Mutations in a minibinder against a PemK/MazF family toxin

The target is a type II toxin-antitoxin system PemK/MazF family toxin from Silvanigrellales.

Target sequence: MKQWEIWKMNLDMDMESQTEIQMSEENFDFNYCIIITGQSFLDAFHAPTILPISTNFRESYSVVSIEESKSVGLFCESFIICDQILTVQKDVFIKKIGIVPEHLRSKIQNKIFNYLNE

Starting binder sequence: LRRQYIARFRRVDRAARRVTRKMLRIVAAGDEHSPGEQRALASHQREFRPLLAEMRVLHALIEALA

Folding the sequences together gives this model.
Amino acid sequence: MKQWEIWKMNLDMDMESQTEIQMSEENFDFNYCIIITGQSFLDAFHAPTILPISTNFRESYSVVSIEESKSVGLFCESFIICDQILTVQKDVFIKKIGIVPEHLRSKIQNKIFNYLNE
Amino acid sequence: LRRQYIARFRRVDRAARRVTRKMLRIVAAGDEHSPGEQRALASHQREFRPLLAEMRVLHALIEALA
């Protein structure tokens, strides 16, 4: 597992178990994620921190679009949710499908930074 | 006005979600796909792109009228 890899995951979080879903669009389809944990921490067996990817339209200040490609492994243009920062157990990861293109990495880091800082 | 854009956005969003579910079913069946499945996936991808483009426009209009 390396930083910036894209993984298919089994996030068995139904909407009722997520602290009562108030959202009207309860189709949270977080079947994919990106690994954002730094490589030295991954190599030290830290639990991975991820950002989820939605295959349904999302638009906000904290969203980064990612186009489908062979190197990305996604089947359609998708949406990286940079304010949904999650640390997960390794057993939720099913399969590596690709890697985040280098030209998006700084943008993603900036979205995380801006969300966490004023 | 804005309500009309929201109603249209919801319809387009529902259509887009149906298309992504079809694509997800094909992808979930594994990495090997029949020629028919490959054509269906490509067809769904082509159907999805204009729906996404329309949702972006509608989202921008709804935001501008907020």

All structures and outcomes here are computed predictions, untested by experiment.

1. The first candidate changes binder R to Q at position 17 and H to Y at position 59. R17 rests against target N56, and H59 against target F57 and E59. The variant shows far poorer predicted binding, so the starting design remains the running best. No reliable pose emerges, which leaves it unclear whether the shorter, neutral glutamine or the larger ring is responsible.

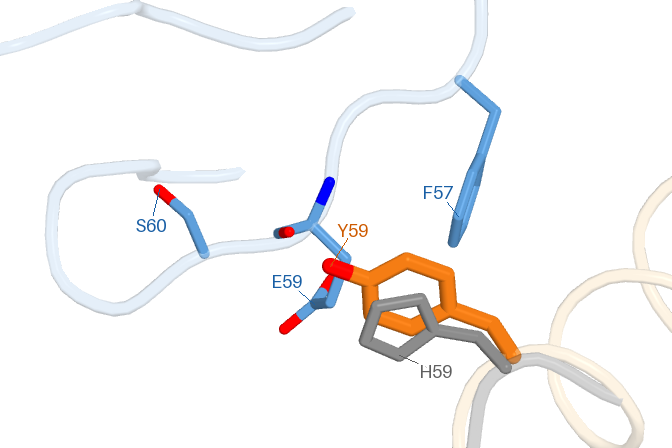
H to Y at position 59, overlaid on the earlier pose, with the old side chain gray, the new one orange, and target F57, E59 and S60 blue. In every panel, a dashed line is a polar contact in that particular model; the text follows the consensus of the predictions, so the two can differ.

2. Next come L to Y at position 52 and H to N at position 59, both in the binder's second helix. L52 contacts target F57, E77 and F79, while H59 meets target F57 and E59. The pair is likely a large setback and is dropped. The binder cannot be placed with confidence. Tyrosine may be too bulky here, and asparagine may cover less of target F57.

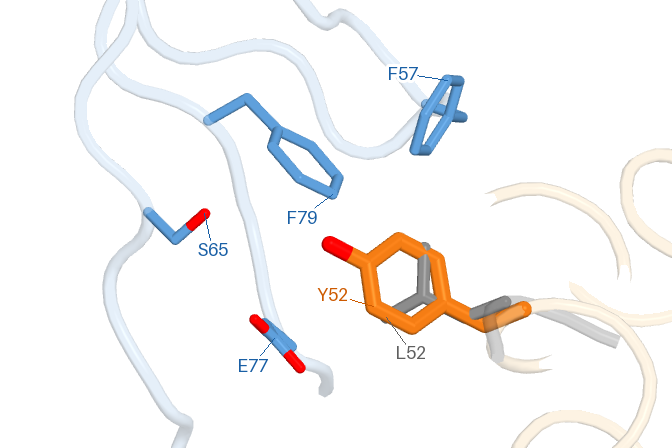
L to Y at position 52, overlaid on the earlier pose, with target F57, S65, E77 and F79.

3. This candidate has Q to N at position 45 and R to H at position 56. Binder Q45 hydrogen-bonds to the backbone of target F75. Binder R56 lies against target F57, hydrogen-bonds to target S65 and forms a salt bridge with target E77. Relative to the running best, predicted binding deteriorates sharply, and neither mutation is kept. There is no dependable structure, but both replacements are shorter and may reach their polar partners less well.

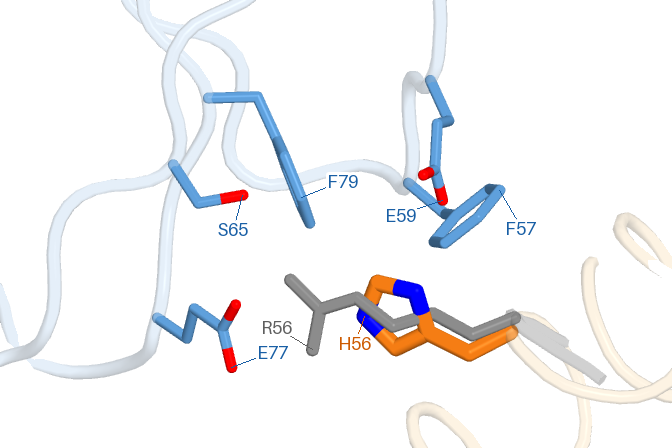
R to H at position 56, with target F57, E59, S65, E77 and F79.

4. The binder's first helix receives R to L at position 17 and M to I at position 23. R17 touches target N56, and binder M23 touches target F75 and C76. These mutations are predicted to weaken binding greatly and are set aside. The pose is uncertain. Leucine lacks arginine's polar tip, and branched isoleucine may fit less readily than flexible methionine.

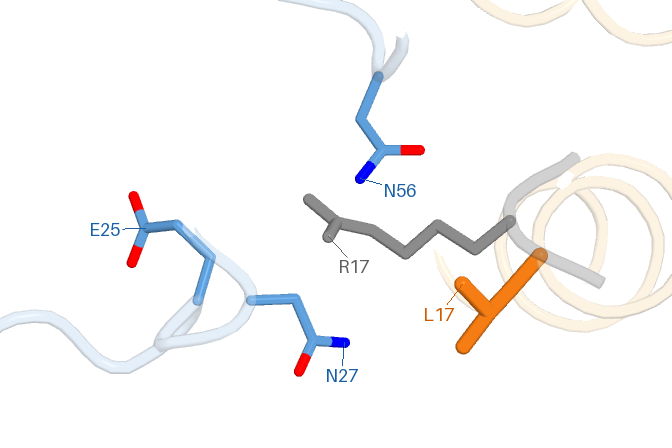
R to L at position 17, overlaid on the earlier pose, with target E25, N27 and N56.

5. The changes are F to H at position 48 and L to I at position 52, a turn apart on the second helix. Binder F48 contacts target C76, and binder L52 contacts target F57, E77 and F79. The predicted hold on the target is much tighter, and this candidate becomes the running best. H48 keeps target C76, while I52 retains only target F57. Binder T20 trades its hydrogen bond to target N56 for contact with target F75. A smaller, more polar ring and a reshaped aliphatic side chain may let the helices settle better, though the contacts do not explain so large a gain.

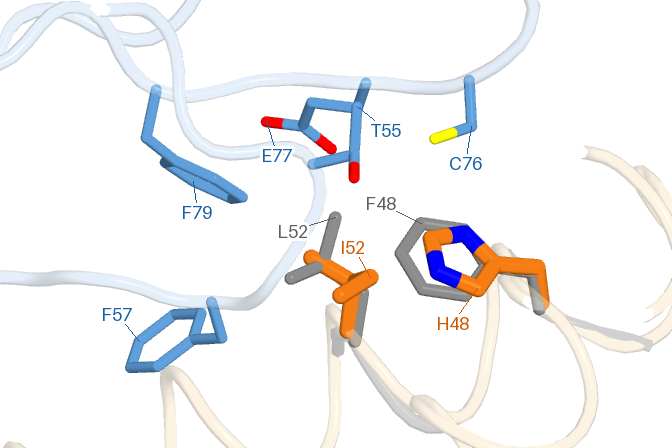
L to I at position 52 and F to H at position 48, with target T55, F57, C76, E77 and F79.

6. This candidate combines L to V at position 24 with I to T at position 52. Binder L24 sits against target F75, and binder I52 against target F57. The variant shows poorer predicted binding and is not retained. V24 still meets target F75, but T52 only grazes target F57, E77 and F79. Reduced nonpolar packing at position 52 is a plausible cause, although valine may contribute.

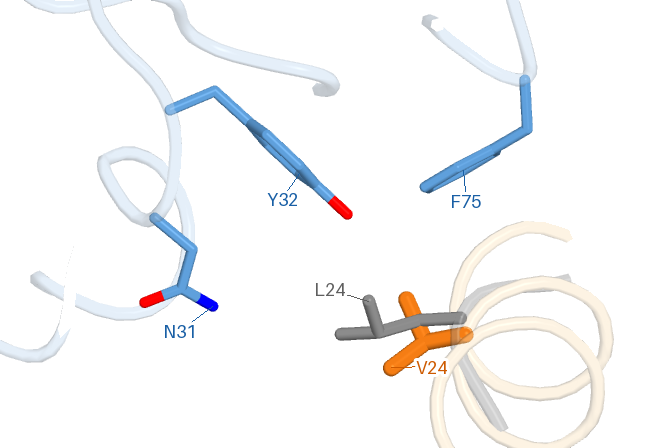
L to V at position 24, with target N31, Y32 and F75.

7. The mutations are D to S at position 31, in the binder's loop, and H to I at position 48. D31 forms a salt bridge with target K95, and H48 contacts target C76. Together they are likely a major setback, so the running best stands. No trustworthy pose results. A branched aliphatic group may substitute poorly for the flat histidine ring, but its effect cannot be separated from the loop mutation.

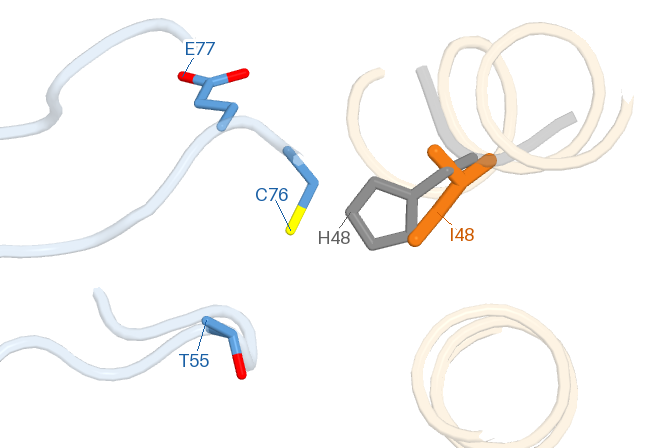
H to I at position 48, overlaid on the earlier pose, with target T55, C76 and E77.

8. Here R goes to N at position 17 and R to V at position 56. In the running best, binder R17 hydrogen-bonds to the backbone of target E25, touches target N56 and lies near the like charge of target R58. Binder R56 contacts target F57 and pairs with target E77. Predicted binding deteriorates severely, and both arginines stay. The complex is too uncertain to inspect, but the short replacements probably cannot span the same distances.

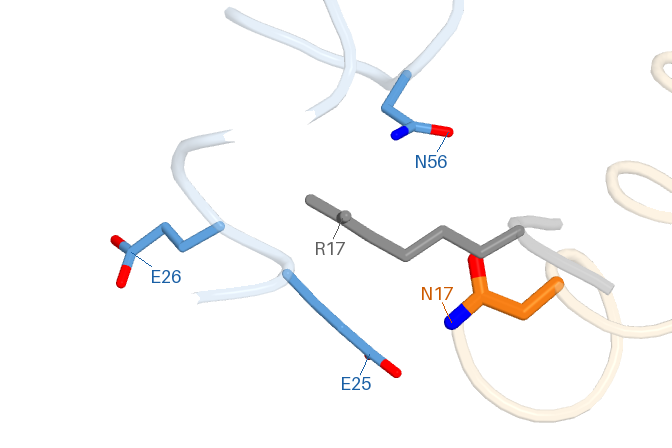
R to N at position 17, overlaid on the earlier pose, with target E25, E26 and N56.

9. This candidate carries F to K at position 9 and R to K at position 49. Binder F9 leans on target F57, and binder R49 forms a salt bridge with target E68. The mutations are predicted to leave binding about the same and are not adopted. K9 only brushes target F57, K49 preserves the salt bridge, and binder R56 regains its hydrogen bond to target S65. The ring at position 9 appears dispensable, unless the regained bond offsets its loss.

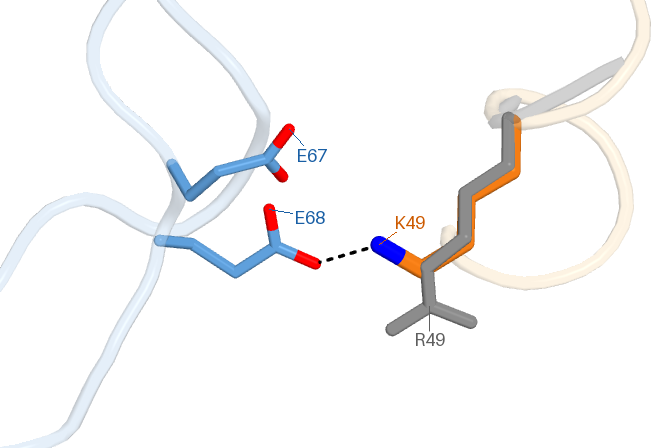
R to K at position 49, with target E67 and E68.

10. The changes are L to Q at position 24 and A to D at position 28, late in the first helix. Binder L24 touches target F75, while binder A28 has no consistent partner. The modelled hold on the target is tighter, making this the running best. Q24 stays against target F75 and adds a hydrogen bond to target Y32, and D28 forms a salt bridge with target K8. The gain probably comes from adding polar interactions while preserving packing, though each mutation's share is unknown.

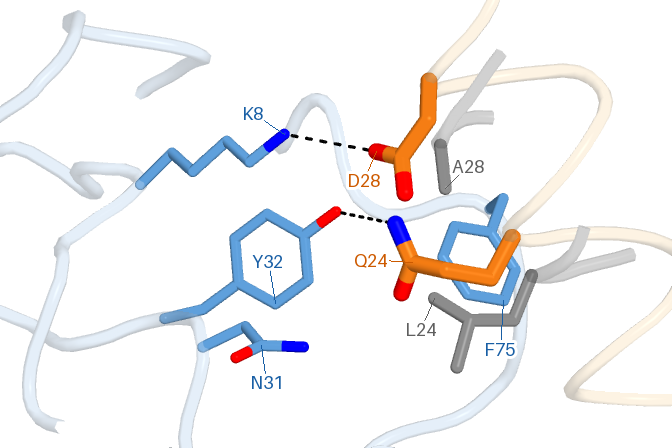
L to Q at position 24 and A to D at position 28, with target K8, N31, Y32 and F75.

11. Next are F to M at position 9 and V to M at position 27. Binder F9 now contacts target M23 and F57, and binder V27 contacts target F75. The variant shows essentially unchanged predicted binding, and the running best stays. Binder M9 makes no lasting contact, while M27 still meets target F75. This again suggests that position 9 contributes little.

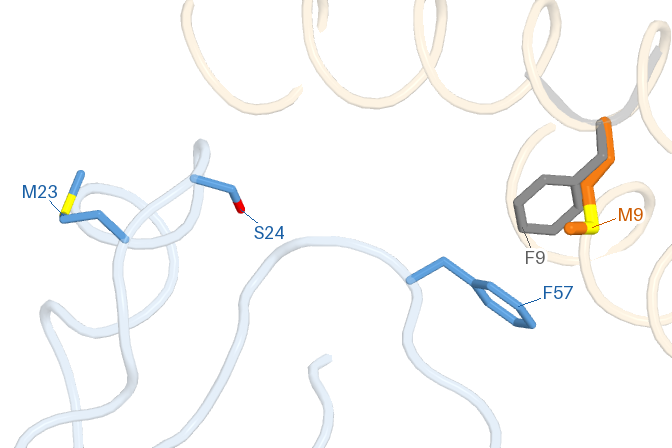
F to M at position 9, with target M23, S24 and F57.

12. This candidate pairs D to K at position 28 with L to F at position 41. Binder D28 bridges to target K8, and binder L41, on the second helix, skims target F75. The pair is likely a large setback and is discarded. No convincing pose is found. Lysine may be repelled by target K8, and phenylalanine may crowd target F75.

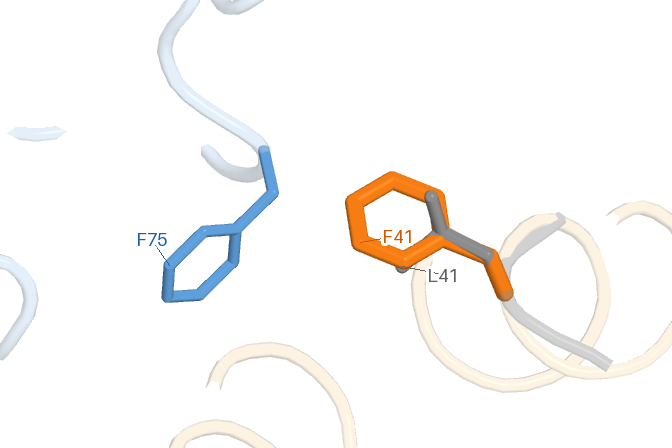
L to F at position 41, overlaid on the earlier pose, with target F75.

13. The mutations are R to Y at position 17 and H to N at position 48. Binder R17 engages target N56 and the backbone of target E25, while binder H48 rests on target C76. Relative to the running best, predicted binding deteriorates, so neither is carried forward. Y17 contacts target E26 instead, and N48 scarcely reaches target C76. Binder R2 gains a salt bridge with target E20, and binder T20 leaves target F75 to hydrogen-bond with target N56. These new interactions apparently fail to make up for those lost.

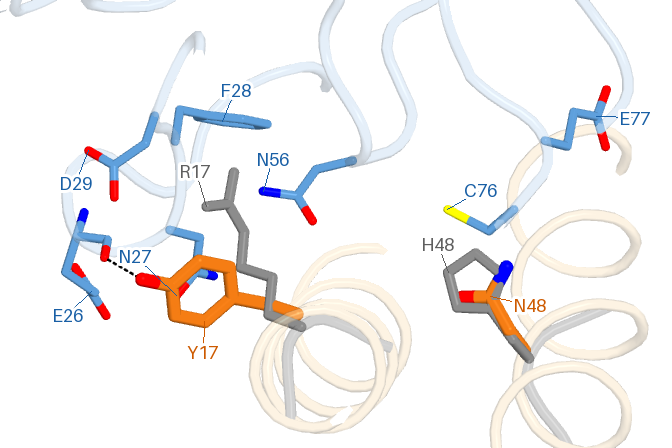
R to Y at position 17 and H to N at position 48, with target E26, N27, F28, D29, N56, C76 and E77.

14. This candidate has T to L at position 20 and R to H at position 56. Binder T20 touches target T55 and F75, and binder R56 lies on target F57 while pairing with target E77. The mutations are predicted to weaken binding and are dropped. L20 keeps both contacts and adds target N56, but binder M23 loses target C76. H56 keeps target F57 and hydrogen-bonds to target E77. Giving up the salt bridge may be the cost, or the larger leucine may displace binder M23.

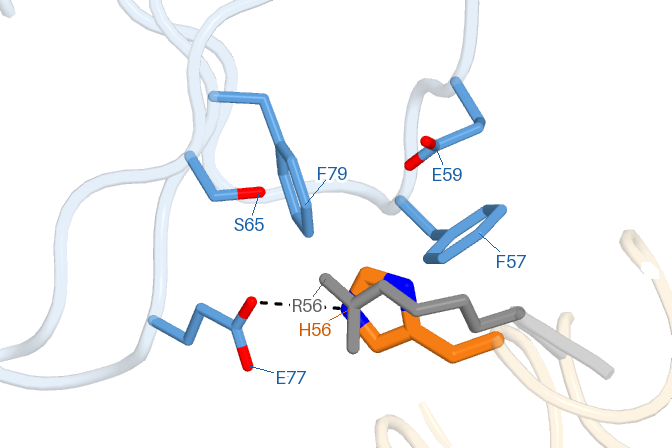
R to H at position 56, with target F57, E59, S65, E77 and F79.

15. The changes are V to M at position 27 and H to F at position 48. Binder V27 contacts target F75, and binder H48 contacts target C76. The predicted hold is looser, and the running best stands. Both replacements keep those contacts, while binder I52 gains target F79 and binder T20 loses target F75. Since methionine at position 27 appears tolerated in candidate 11, phenylalanine is the likelier cause, perhaps by shifting how the helices sit.

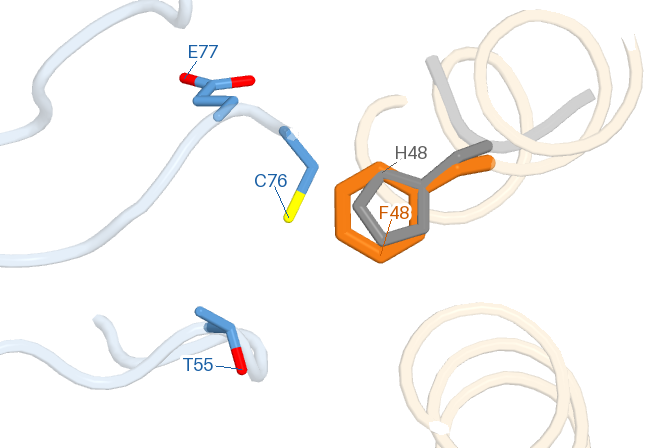
H to F at position 48, with target T55, C76 and E77.

16. This candidate combines D to L at position 31 with R to A at position 49. Binder D31 and R49 form salt bridges with target K95 and E68, respectively. The variant shows about the same predicted binding and is not adopted. Neither replacement keeps a stable target contact. Both bridges therefore seem to add little, possibly because water competes for the charges. This also points toward position 48 as the problem in candidate 7.

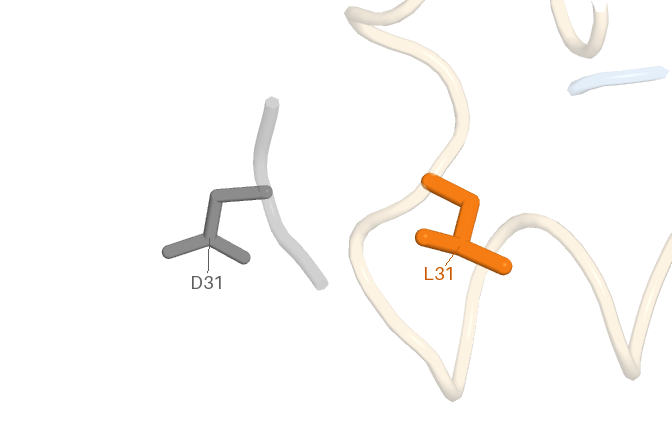
D to L at position 31, with the old binder overlaid on the new pose and no target residue near enough to draw.

The best design overall is candidate 10, predicted to bind far better than the start and with a confidently modelled interface. It carries L to Q at position 24, A to D at position 28, F to H at position 48 and L to I at position 52.

Final binder sequence: LRRQYIARFRRVDRAARRVTRKMQRIVDAGDEHSPGEQRALASHQREHRPLIAEMRVLHALIEALA

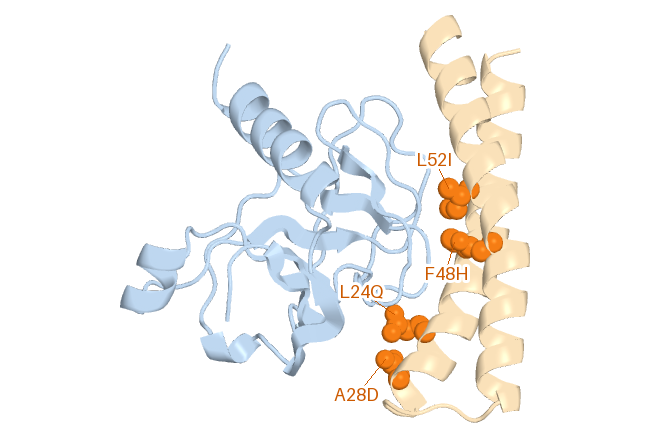
The final complex, with the target pale blue, the binder pale orange and the side chains that differ from the start as orange spheres.

The predictions favor a binder that covers two patches on the target's loops. Binder I52, M55, R56 and H59 surround target F57, while binder T20, M23, Q24, V27 and H48 cover target F75 and C76. Histidine fares best at position 48, where candidates with phenylalanine, isoleucine or asparagine do worse. Position 52 appears to prefer a medium-sized aliphatic side chain to tyrosine or threonine.

Around these patches, the predictions favor polar side chains that reach specific partners: binder R17 to the backbone of target E25, Q24 to target Y32, D28 to target K8, Q45 to the backbone of target F75, and R56 to target E77. They argue against replacing either arginine, shortening Q45, or combining a positive charge at position 28 with more bulk at position 41. Binder positions 9, 27, 31 and 49 look more permissive. Because every candidate changes two residues, each single-position preference remains an inference.